# Antibody Interface Design Against NapD

The target was the chaperone NapD from Aliagarivorans: MDEFHVSSAVVYCQPPSIQALIEELTAYEGVEVHGFHPEGRLVVTVEGGERSGLVDVIEEINRLPKVLCANLVYHQYESNDHNEKEEG

The starting antibody Fv, with its heavy chain (HC) and light chain (LC) each numbered sequentially, was: VH: EVQLLESGGGVVQPGGSLRLSCAASGFTFSDYGMNWVRQAPGRGLEWVSAISGDGGDTYYADSVKGRFTISRDNSKNTLYLQMNSLRAEDTAVYYCAKAKSSSPEFVGLLALAYWGQGTLVTVSS VL: DIVMTQSPLSLPVTPGEPASISCRSSQSLVDDSGVRYLDWYLQKPGQSPQLLIYLASIRASGVPDRFSGSGSGTDFTLKISRVEAEDVGVYYCMQSLQYPYTFGQGTRLEIK

The predicted pose of the binder on its target:
Amino acid sequence: MDEFHVSSAVVYCQPPSIQALIEELTAYEGVEVHGFHPEGRLVVTVEGGERSGLVDVIEEINRLPKVLCANLVYHQYESNDHNEKEEG
Amino acid sequence: EVQLLESGGGVVQPGGSLRLSCAASGFTFSDYGMNWVRQAPGRGLEWVSAISGDGGDTYYADSVKGRFTISRDNSKNTLYLQMNSLRAEDTAVYYCAKAKSSSPEFVGLLALAYWGQGTLVTVSS
Amino acid sequence: DIVMTQSPLSLPVTPGEPASISCRSSQSLVDDSGVRYLDWYLQKPGQSPQLLIYLASIRASGVPDRFSGSGSGTDFTLKISRVEAEDVGVYYCMQSLQYPYTFGQGTRLEIK
């Protein structure tokens, strides 16, 4: 059964790193930056066909040198079953 | 998919008024700032006005301040531009455009990622 | 208002060759966080504008990698590594640092 998954996260960084981090994040497949706060907060989405791939990408983002932390805000998917629980 | 559909354009005499509408679908309308951009025939693009997702903040180009009013009705997913005291130089195709930012709490990416097809306003005597 | 100046205004290009479009602003488009508030749009004949590049260097979704943006401060460049027939149209830069947002005059790219 194919599923479509979207996770929303807030990625924290030092303010001078915002531009460079946006460029780094958007290089990942399925990752989009939707906005930022001057205090070093980026709103991102990660989408793909499998939940485990989204978790891997978010964990990889958390390990980037410019990332202080990345917090999952919500996880959405579509399937014949009801929503799976979001990790956050 | 994001869809933006402008309407309300037409021919009007100088000094007249028109109200443009932009019907939006495919996204949570209230989360996003919206913009009007115009293009005079054979000319370049000119940003006209913007409004925040909740409608609380509005912005205008100097060329239209005091004559145009941007507004939105989030219950109807519709953006408006009230144009008063129209002049010949207001003749243009008017585009509705959605900013890229999805969050009203964050300073967003104001790049205009989605555009409607435009509606023509002609101001002539 | 921030004045945006594009050059050239007309750009005839042989298919397969590179193209370069310059955009200059009357003041810096870079904020304290290093964010570069310069976007590029393409308007193909008979179509609405479409976003190509935002924040000076980031390609919008679906934009081919032959398009690249660079620059900082007041000087920005859009490059097309190999022009294709579908790239014909008018290219605009726009600053989004402060209201009112302003566009350059446009650069008409044509196949010669």

All structures and outcomes here are predictions from a structural model, plausible but never verified by measurement.

## CDR-H3 and CDR-L1

Trial 1 paired HC K100N with LC V35G. In CDR-H3, HC Lys100 had formed a salt bridge with target Glu32; in CDR-L1, LC Val35 had rested against target Ile18 and Phe36. The variant badly underperformed the starting design in silico. No reliable binding arrangement emerged, and the lost charge, the lost hydrophobic side chain or both could have been responsible.

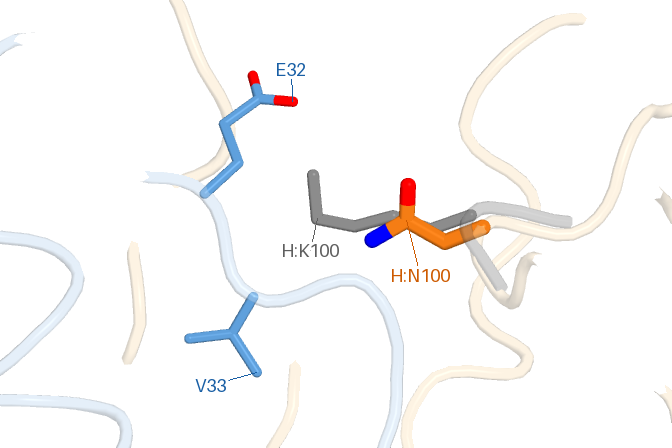
HC K100N is shown near target Glu32 and Val33, with the old side chain gray, the new one orange and target residues blue. These views use one predicted model apiece and draw its polar contacts as dashes; the text goes by what most predictions agree on, which may be fewer bonds.

Trial 2 made the replacement HC F106D, removing a ring that had lain against target Phe36, His37, Arg41 and Val43. It was expected to make little difference, and the starting design remained the incumbent. The aspartate touched target Gly35 and hydrogen-bonded to the Phe36 backbone, perhaps offsetting the lost packing.

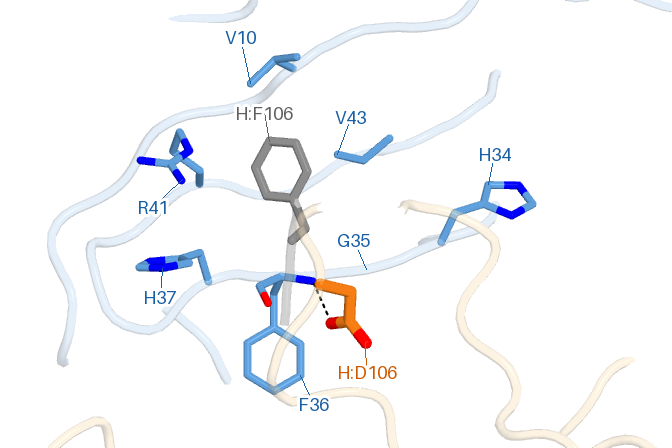
HC F106D is shown with target Gly35, Phe36, His37, Arg41 and Val43.

Trial 3 combined LC V35F and R36Y. LC Val35 had contacted target Ile18 and Phe36, while LC Arg36 had made a backbone hydrogen bond to target Gln19 and a salt bridge with Glu23. These replacements were expected to hurt severely. The model could not place the antibody with confidence; two adjacent aromatic rings may have crowded the loop.

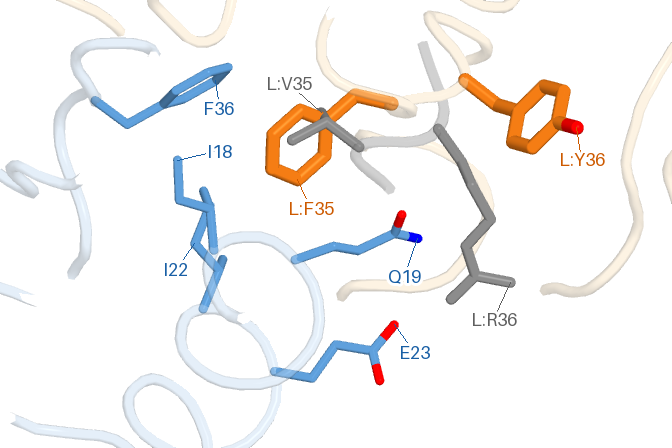
LC V35F and R36Y are shown with target Ile18, Gln19, Glu23 and Phe36.

In trial 4, HC S103L replaced a CDR-H3 serine with no consistent target contact. The variant performed on a par with the incumbent in silico and was set aside. The leucine reached target Val43, and HC Ser101 and Val107 gained packing, but these extra contacts apparently added little.

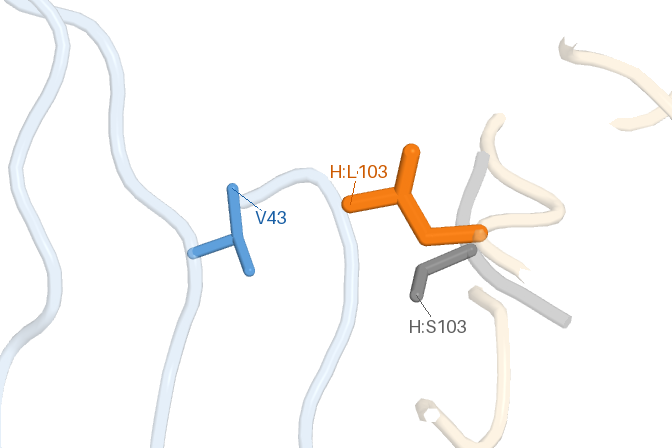
HC S103L is shown beside target Val43.

Trial 5 joined HC L109F to LC R36L. HC Leu109 had covered the target strand from Val33 to Phe36, and LC Arg36 had bonded to target Gln19 and Glu23. This variant outperformed the incumbent in silico and took its place. The phenylalanine kept the strand contacts and also reached Ile22 on the target helix, plausibly filling hydrophobic space between the two. LC Leu36 gave up the salt bridge but kept the backbone bond and packed against target Gln19. Either replacement could have supplied the gain.

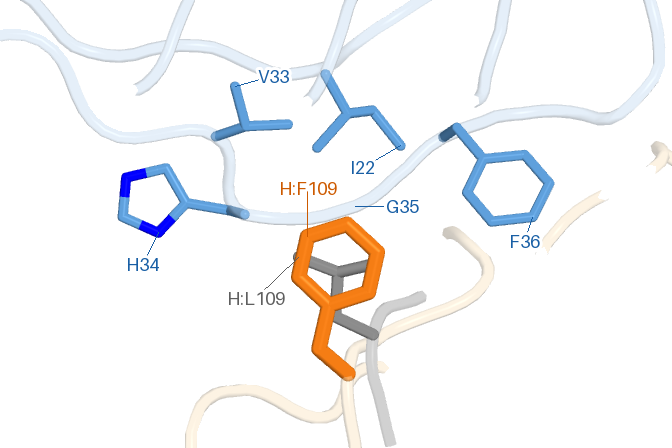
HC L109F is shown with target Ile22 and Val33 through Phe36.

Trial 6 introduced HC G108R and F109L. HC Gly108 had only grazed target His34 and Gly35, whereas HC Phe109 had spanned target Ile22 and the strand. The pair was expected to hurt and was discarded. The antibody shifted, the arginine found no steady partner, and the leucine lost target Ile22 and His34. Reduced packing or bulk at the former glycine could explain the decline.

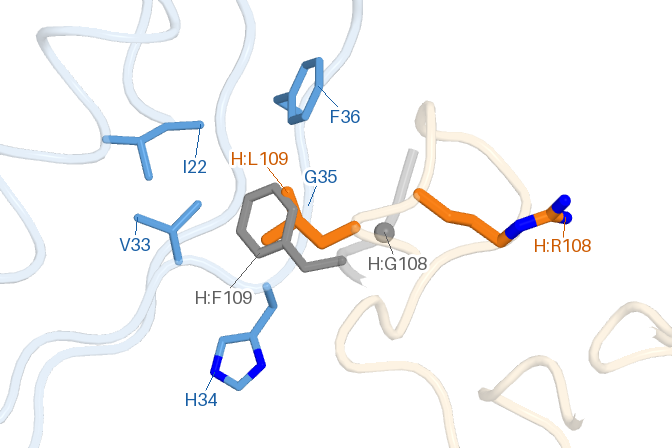
HC G108R and F109L are shown with target Ile22 and Val33 through Phe36.

## The light chain beside the target helix

Trial 7 tested LC Y54G, at a framework tyrosine that had just brushed target Thr26. The variant underperformed the incumbent in silico. Glycine made no lasting contact, and elsewhere HC Phe106 lost target His34 and LC Ser33 lost target Phe36, although LC Val35 regained target Ile18. The tyrosine may have mattered by supporting the neighboring loops.

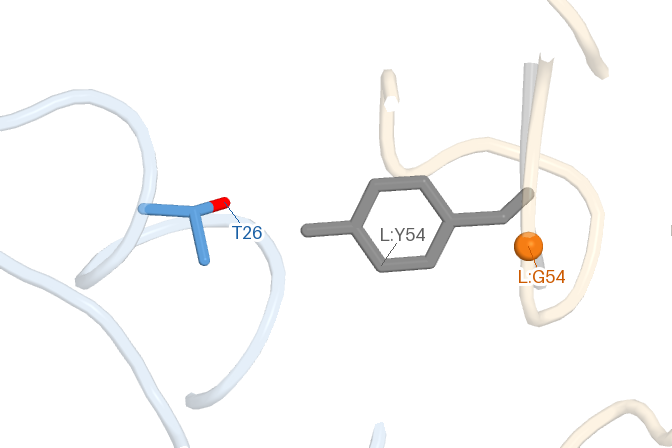
LC Y54G is shown near target Thr26.

Trial 8 reversed a CDR-L1 charge with LC D31R; the aspartate had made only glancing contact with target Phe36. The replacement was expected to help, and the variant became the incumbent. The antibody shifted and LC Ser33 moved from target Phe36 to Ile18, but the arginine had no stable partner. Direct contacts did not explain the gain, though a more positive loop might suit this acidic target.

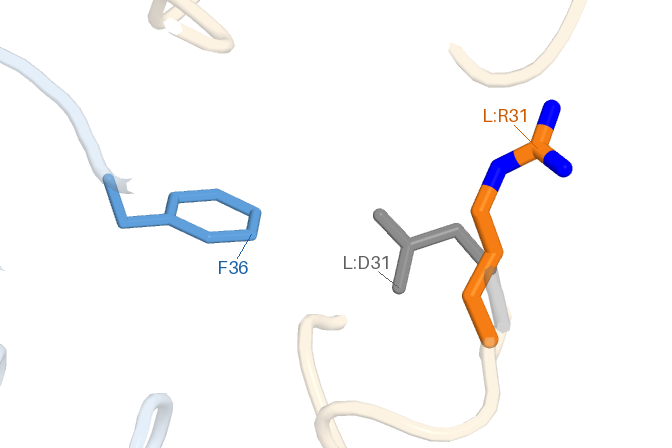
LC D31R is shown near target Phe36.

Trial 9 brought together HC V107N and LC S33R. HC Val107 had shared a backbone hydrogen bond with target Phe36 and packed against Phe36 and Pro38; LC Ser33 had touched target Ile18. In silico, the variant underperformed by a wide margin. In a shifted complex, the asparagine kept both Phe36 interactions but lost Pro38, and the arginine lay against target Pro15 instead of Ile18. Either position may have needed a compact side chain that fitted its nonpolar neighbors.

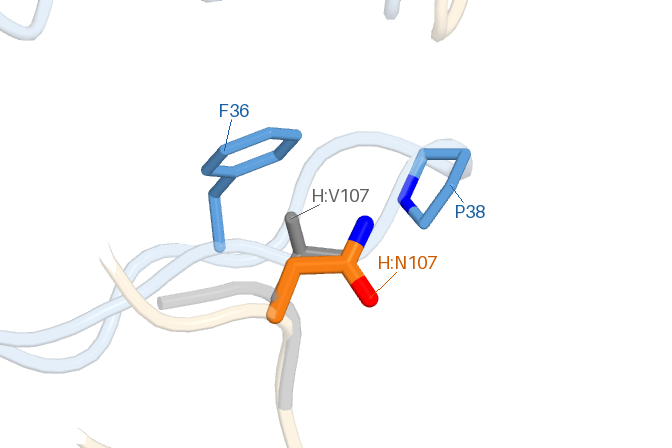
HC V107N is shown with target Phe36 and Pro38.

## Across the target strand and helix

Trial 10 coupled HC S101P with F109L. HC Ser101 had touched target His34 and hydrogen-bonded to its backbone, and HC Phe109 had bridged strand and helix. The combination was expected to hurt and was dropped. Proline, which cannot donate a hydrogen bond, lost steady contact, and the leucine missed target Ile22 and Val33. The antibody also moved, breaking the salt bridge from HC Lys100 to target Glu32. Both returns to leucine thus lost Ile22, consistent with a preference for phenylalanine, though neither was tested alone.

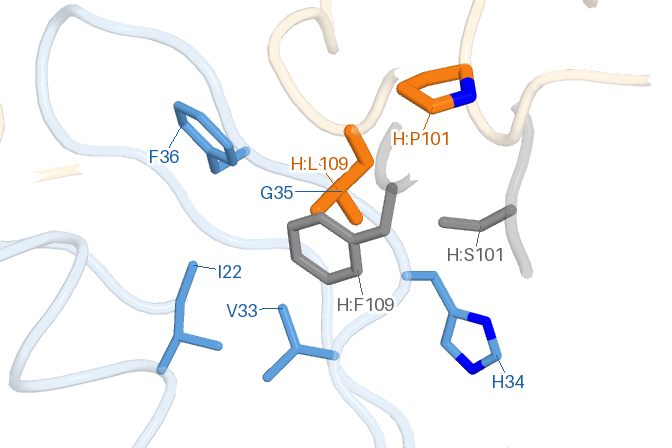
HC S101P and F109L are shown with target Ile22 and Val33 through Phe36.

Trial 11 comprised LC Y54W and I58V. LC Tyr54 had skimmed target Thr26, while LC Ile58, in CDR-L2, had nestled against target Ile22, Glu23 and Thr26. The variant fell far short of the incumbent in silico. Tryptophan only grazed target Val33, and valine retained just Thr26. The shorter side chain probably covered the helix less well, although the larger ring may also have disturbed the fit.

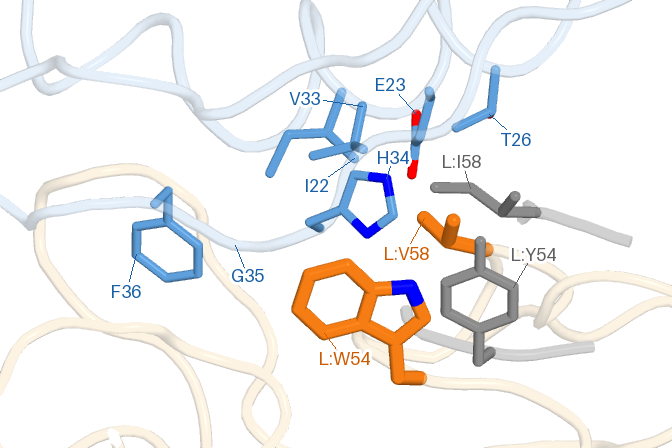
LC Y54W and I58V are shown with target Ile22, Glu23, Thr26 and Val33.

Trial 12 carried HC F106R and LC I58L. HC Phe106 had by then lain on target His34, Gly35, His37 and Val43, and LC Ile58 on target Ile22, Glu23 and Thr26. Together the replacements were expected to hurt greatly. The complex shifted, arginine held no steady contact, and leucine kept only Glu23. Since leucine and isoleucine are isomers, the lost helix contacts suggested that shape mattered, but the HC replacement could equally have caused the decline.

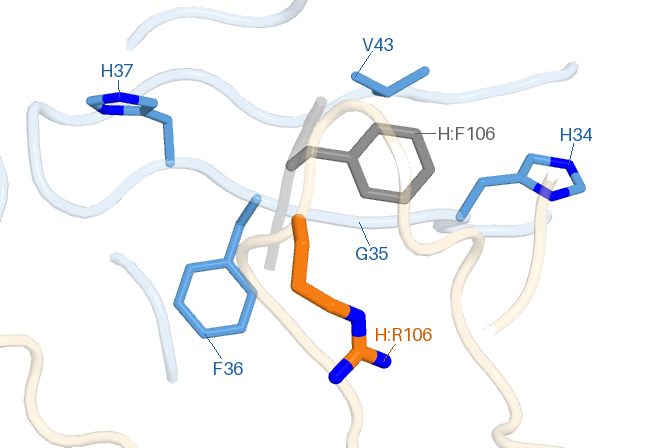
HC F106R is shown with target His34, Gly35, His37 and Val43.

In trial 13, HC F106Q accompanied LC Y37V. HC Phe106 had packed on the same strand patch, and LC Tyr37, in CDR-L1, had lightly touched target Phe36. Severe underperformance followed in silico, with no trustworthy complex to inspect. Because aspartate had earlier been tolerated at HC position 106, losing that ring was not a sufficient explanation; LC Tyr37 may have had a structural role.

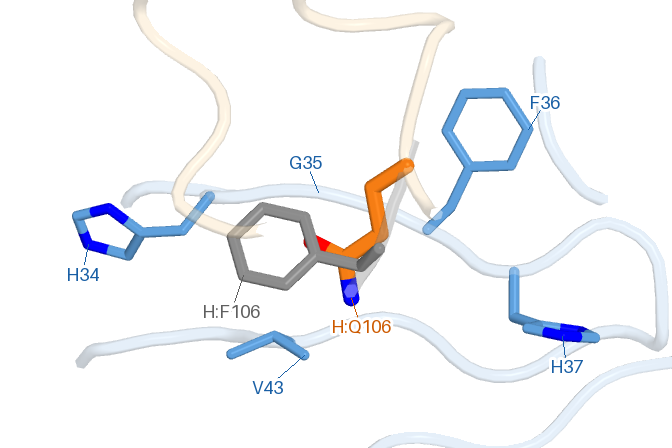
HC F106Q is shown with target His34, Gly35, His37 and Val43.

Trial 14 paired HC K100Y with LC S57R. HC Lys100 had formed a salt bridge with target Glu32, and LC Ser57, in CDR-L2, a hydrogen bond with target Glu23. The variant outperformed the incumbent in silico and succeeded it. Tyrosine both hydrogen-bonded to Glu32 and packed against it, while arginine lay along Glu23 and formed a salt bridge. Combining polar bonding with packing plausibly suited both glutamates, though the separate contributions were unknown.

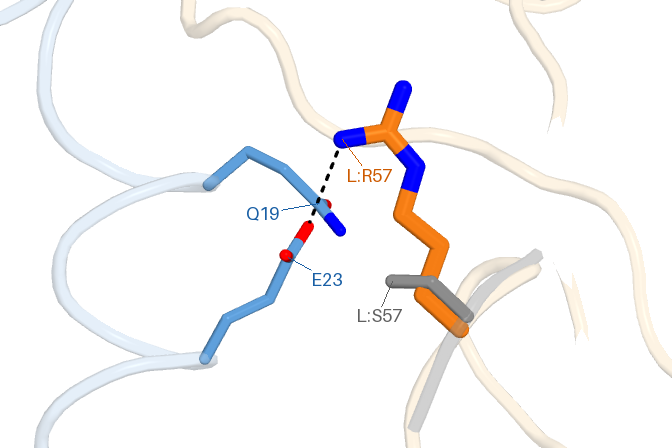
LC S57R is shown with target Gln19 and Glu23.

Trial 15 made HC Y100F and V107G. HC Tyr100 had engaged target Glu32, and HC Val107 had held target Phe36 and Pro38. These replacements were expected to hurt and were not kept. Both new residues made only faint contact, the antibody shifted, and HC Glu105 lost its backbone bond to target His37. The missing hydroxyl, a more flexible loop or both probably loosened the fit.

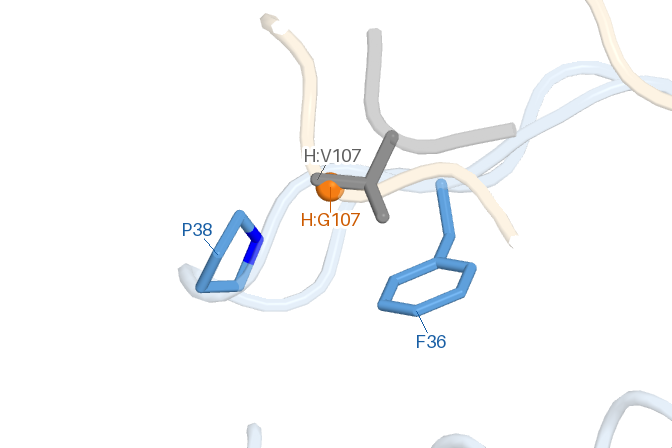
HC V107G is shown with target Phe36 and Pro38.

## CDR-H2 and CDR-L3

Trial 16 combined HC G53A in CDR-H2 with LC Y101L in CDR-L3, where neither original residue had steadily touched the target. The pair was expected to be roughly neutral, and the incumbent stayed. Alanine just grazed target His82 and leucine made no stable contact, consistent with both lying outside the main interface.

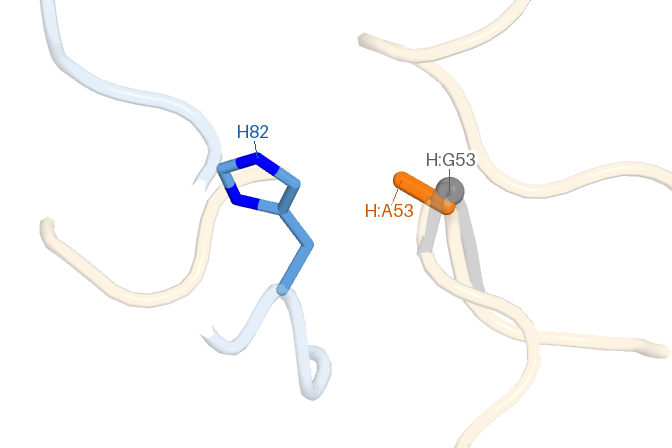
HC G53A is shown near target His82, with the old binder overlaid on the new pose.

## What the predictions favored at NapD

The best design came from trial 14 and carried HC K100Y and L109F with LC D31R, R36L and S57R. It far outperformed the start in silico, with a confidently predicted interface.

Its sequence was: VH: EVQLLESGGGVVQPGGSLRLSCAASGFTFSDYGMNWVRQAPGRGLEWVSAISGDGGDTYYADSVKGRFTISRDNSKNTLYLQMNSLRAEDTAVYYCAKAYSSSPEFVGFLALAYWGQGTLVTVSS VL: DIVMTQSPLSLPVTPGEPASISCRSSQSLVRDSGVLYLDWYLQKPGQSPQLLIYLARIRASGVPDRFSGSGSGTDFTLKISRVEAEDVGVYYCMQSLQYPYTFGQGTRLEIK

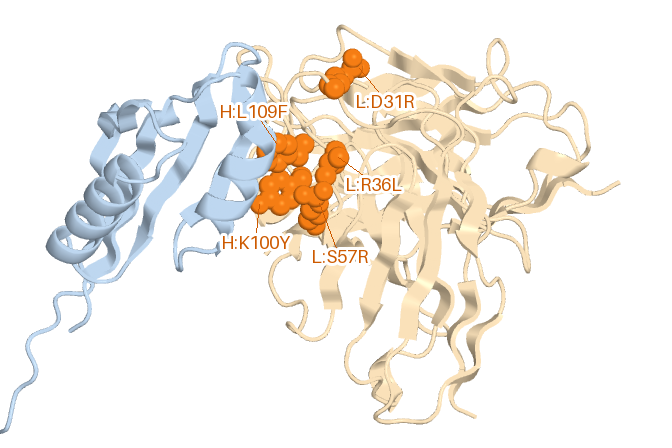
The final complex is shown with the target pale blue, the binder pale orange and side chains differing from the start as orange spheres.

Along the target strand, the predictions favored a large hydrophobic ring at HC 109, reaching from Val33 through Phe36 across to Ile22. They also favored a hydrogen-bonding aromatic at HC 100 for target Glu32, serine at HC 101 for the target His34 backbone, and valine at HC 107 against target Phe36 and Pro38. HC Phe106 added broad packing, although aspartate had matched it in the starting design.

Along the target helix, the favored design placed compact LC Ser33 and Val35, with Leu36, around target Ile18 and Gln19. LC Arg57 paired with target Glu23, and β-branched LC Ile58 covered target Ile22, Glu23 and Thr26. Arginine was also preferred to aspartate at LC 31, despite making no steady contact.

The predictions argued against stripping away LC Tyr54. Less certainly, because these replacements came in pairs, they disfavored adjacent aromatics at LC 35 and 36, reshaping LC Ile58, shrinking HC Phe109, and putting proline at HC 101 or glycine at HC 107 or LC 35.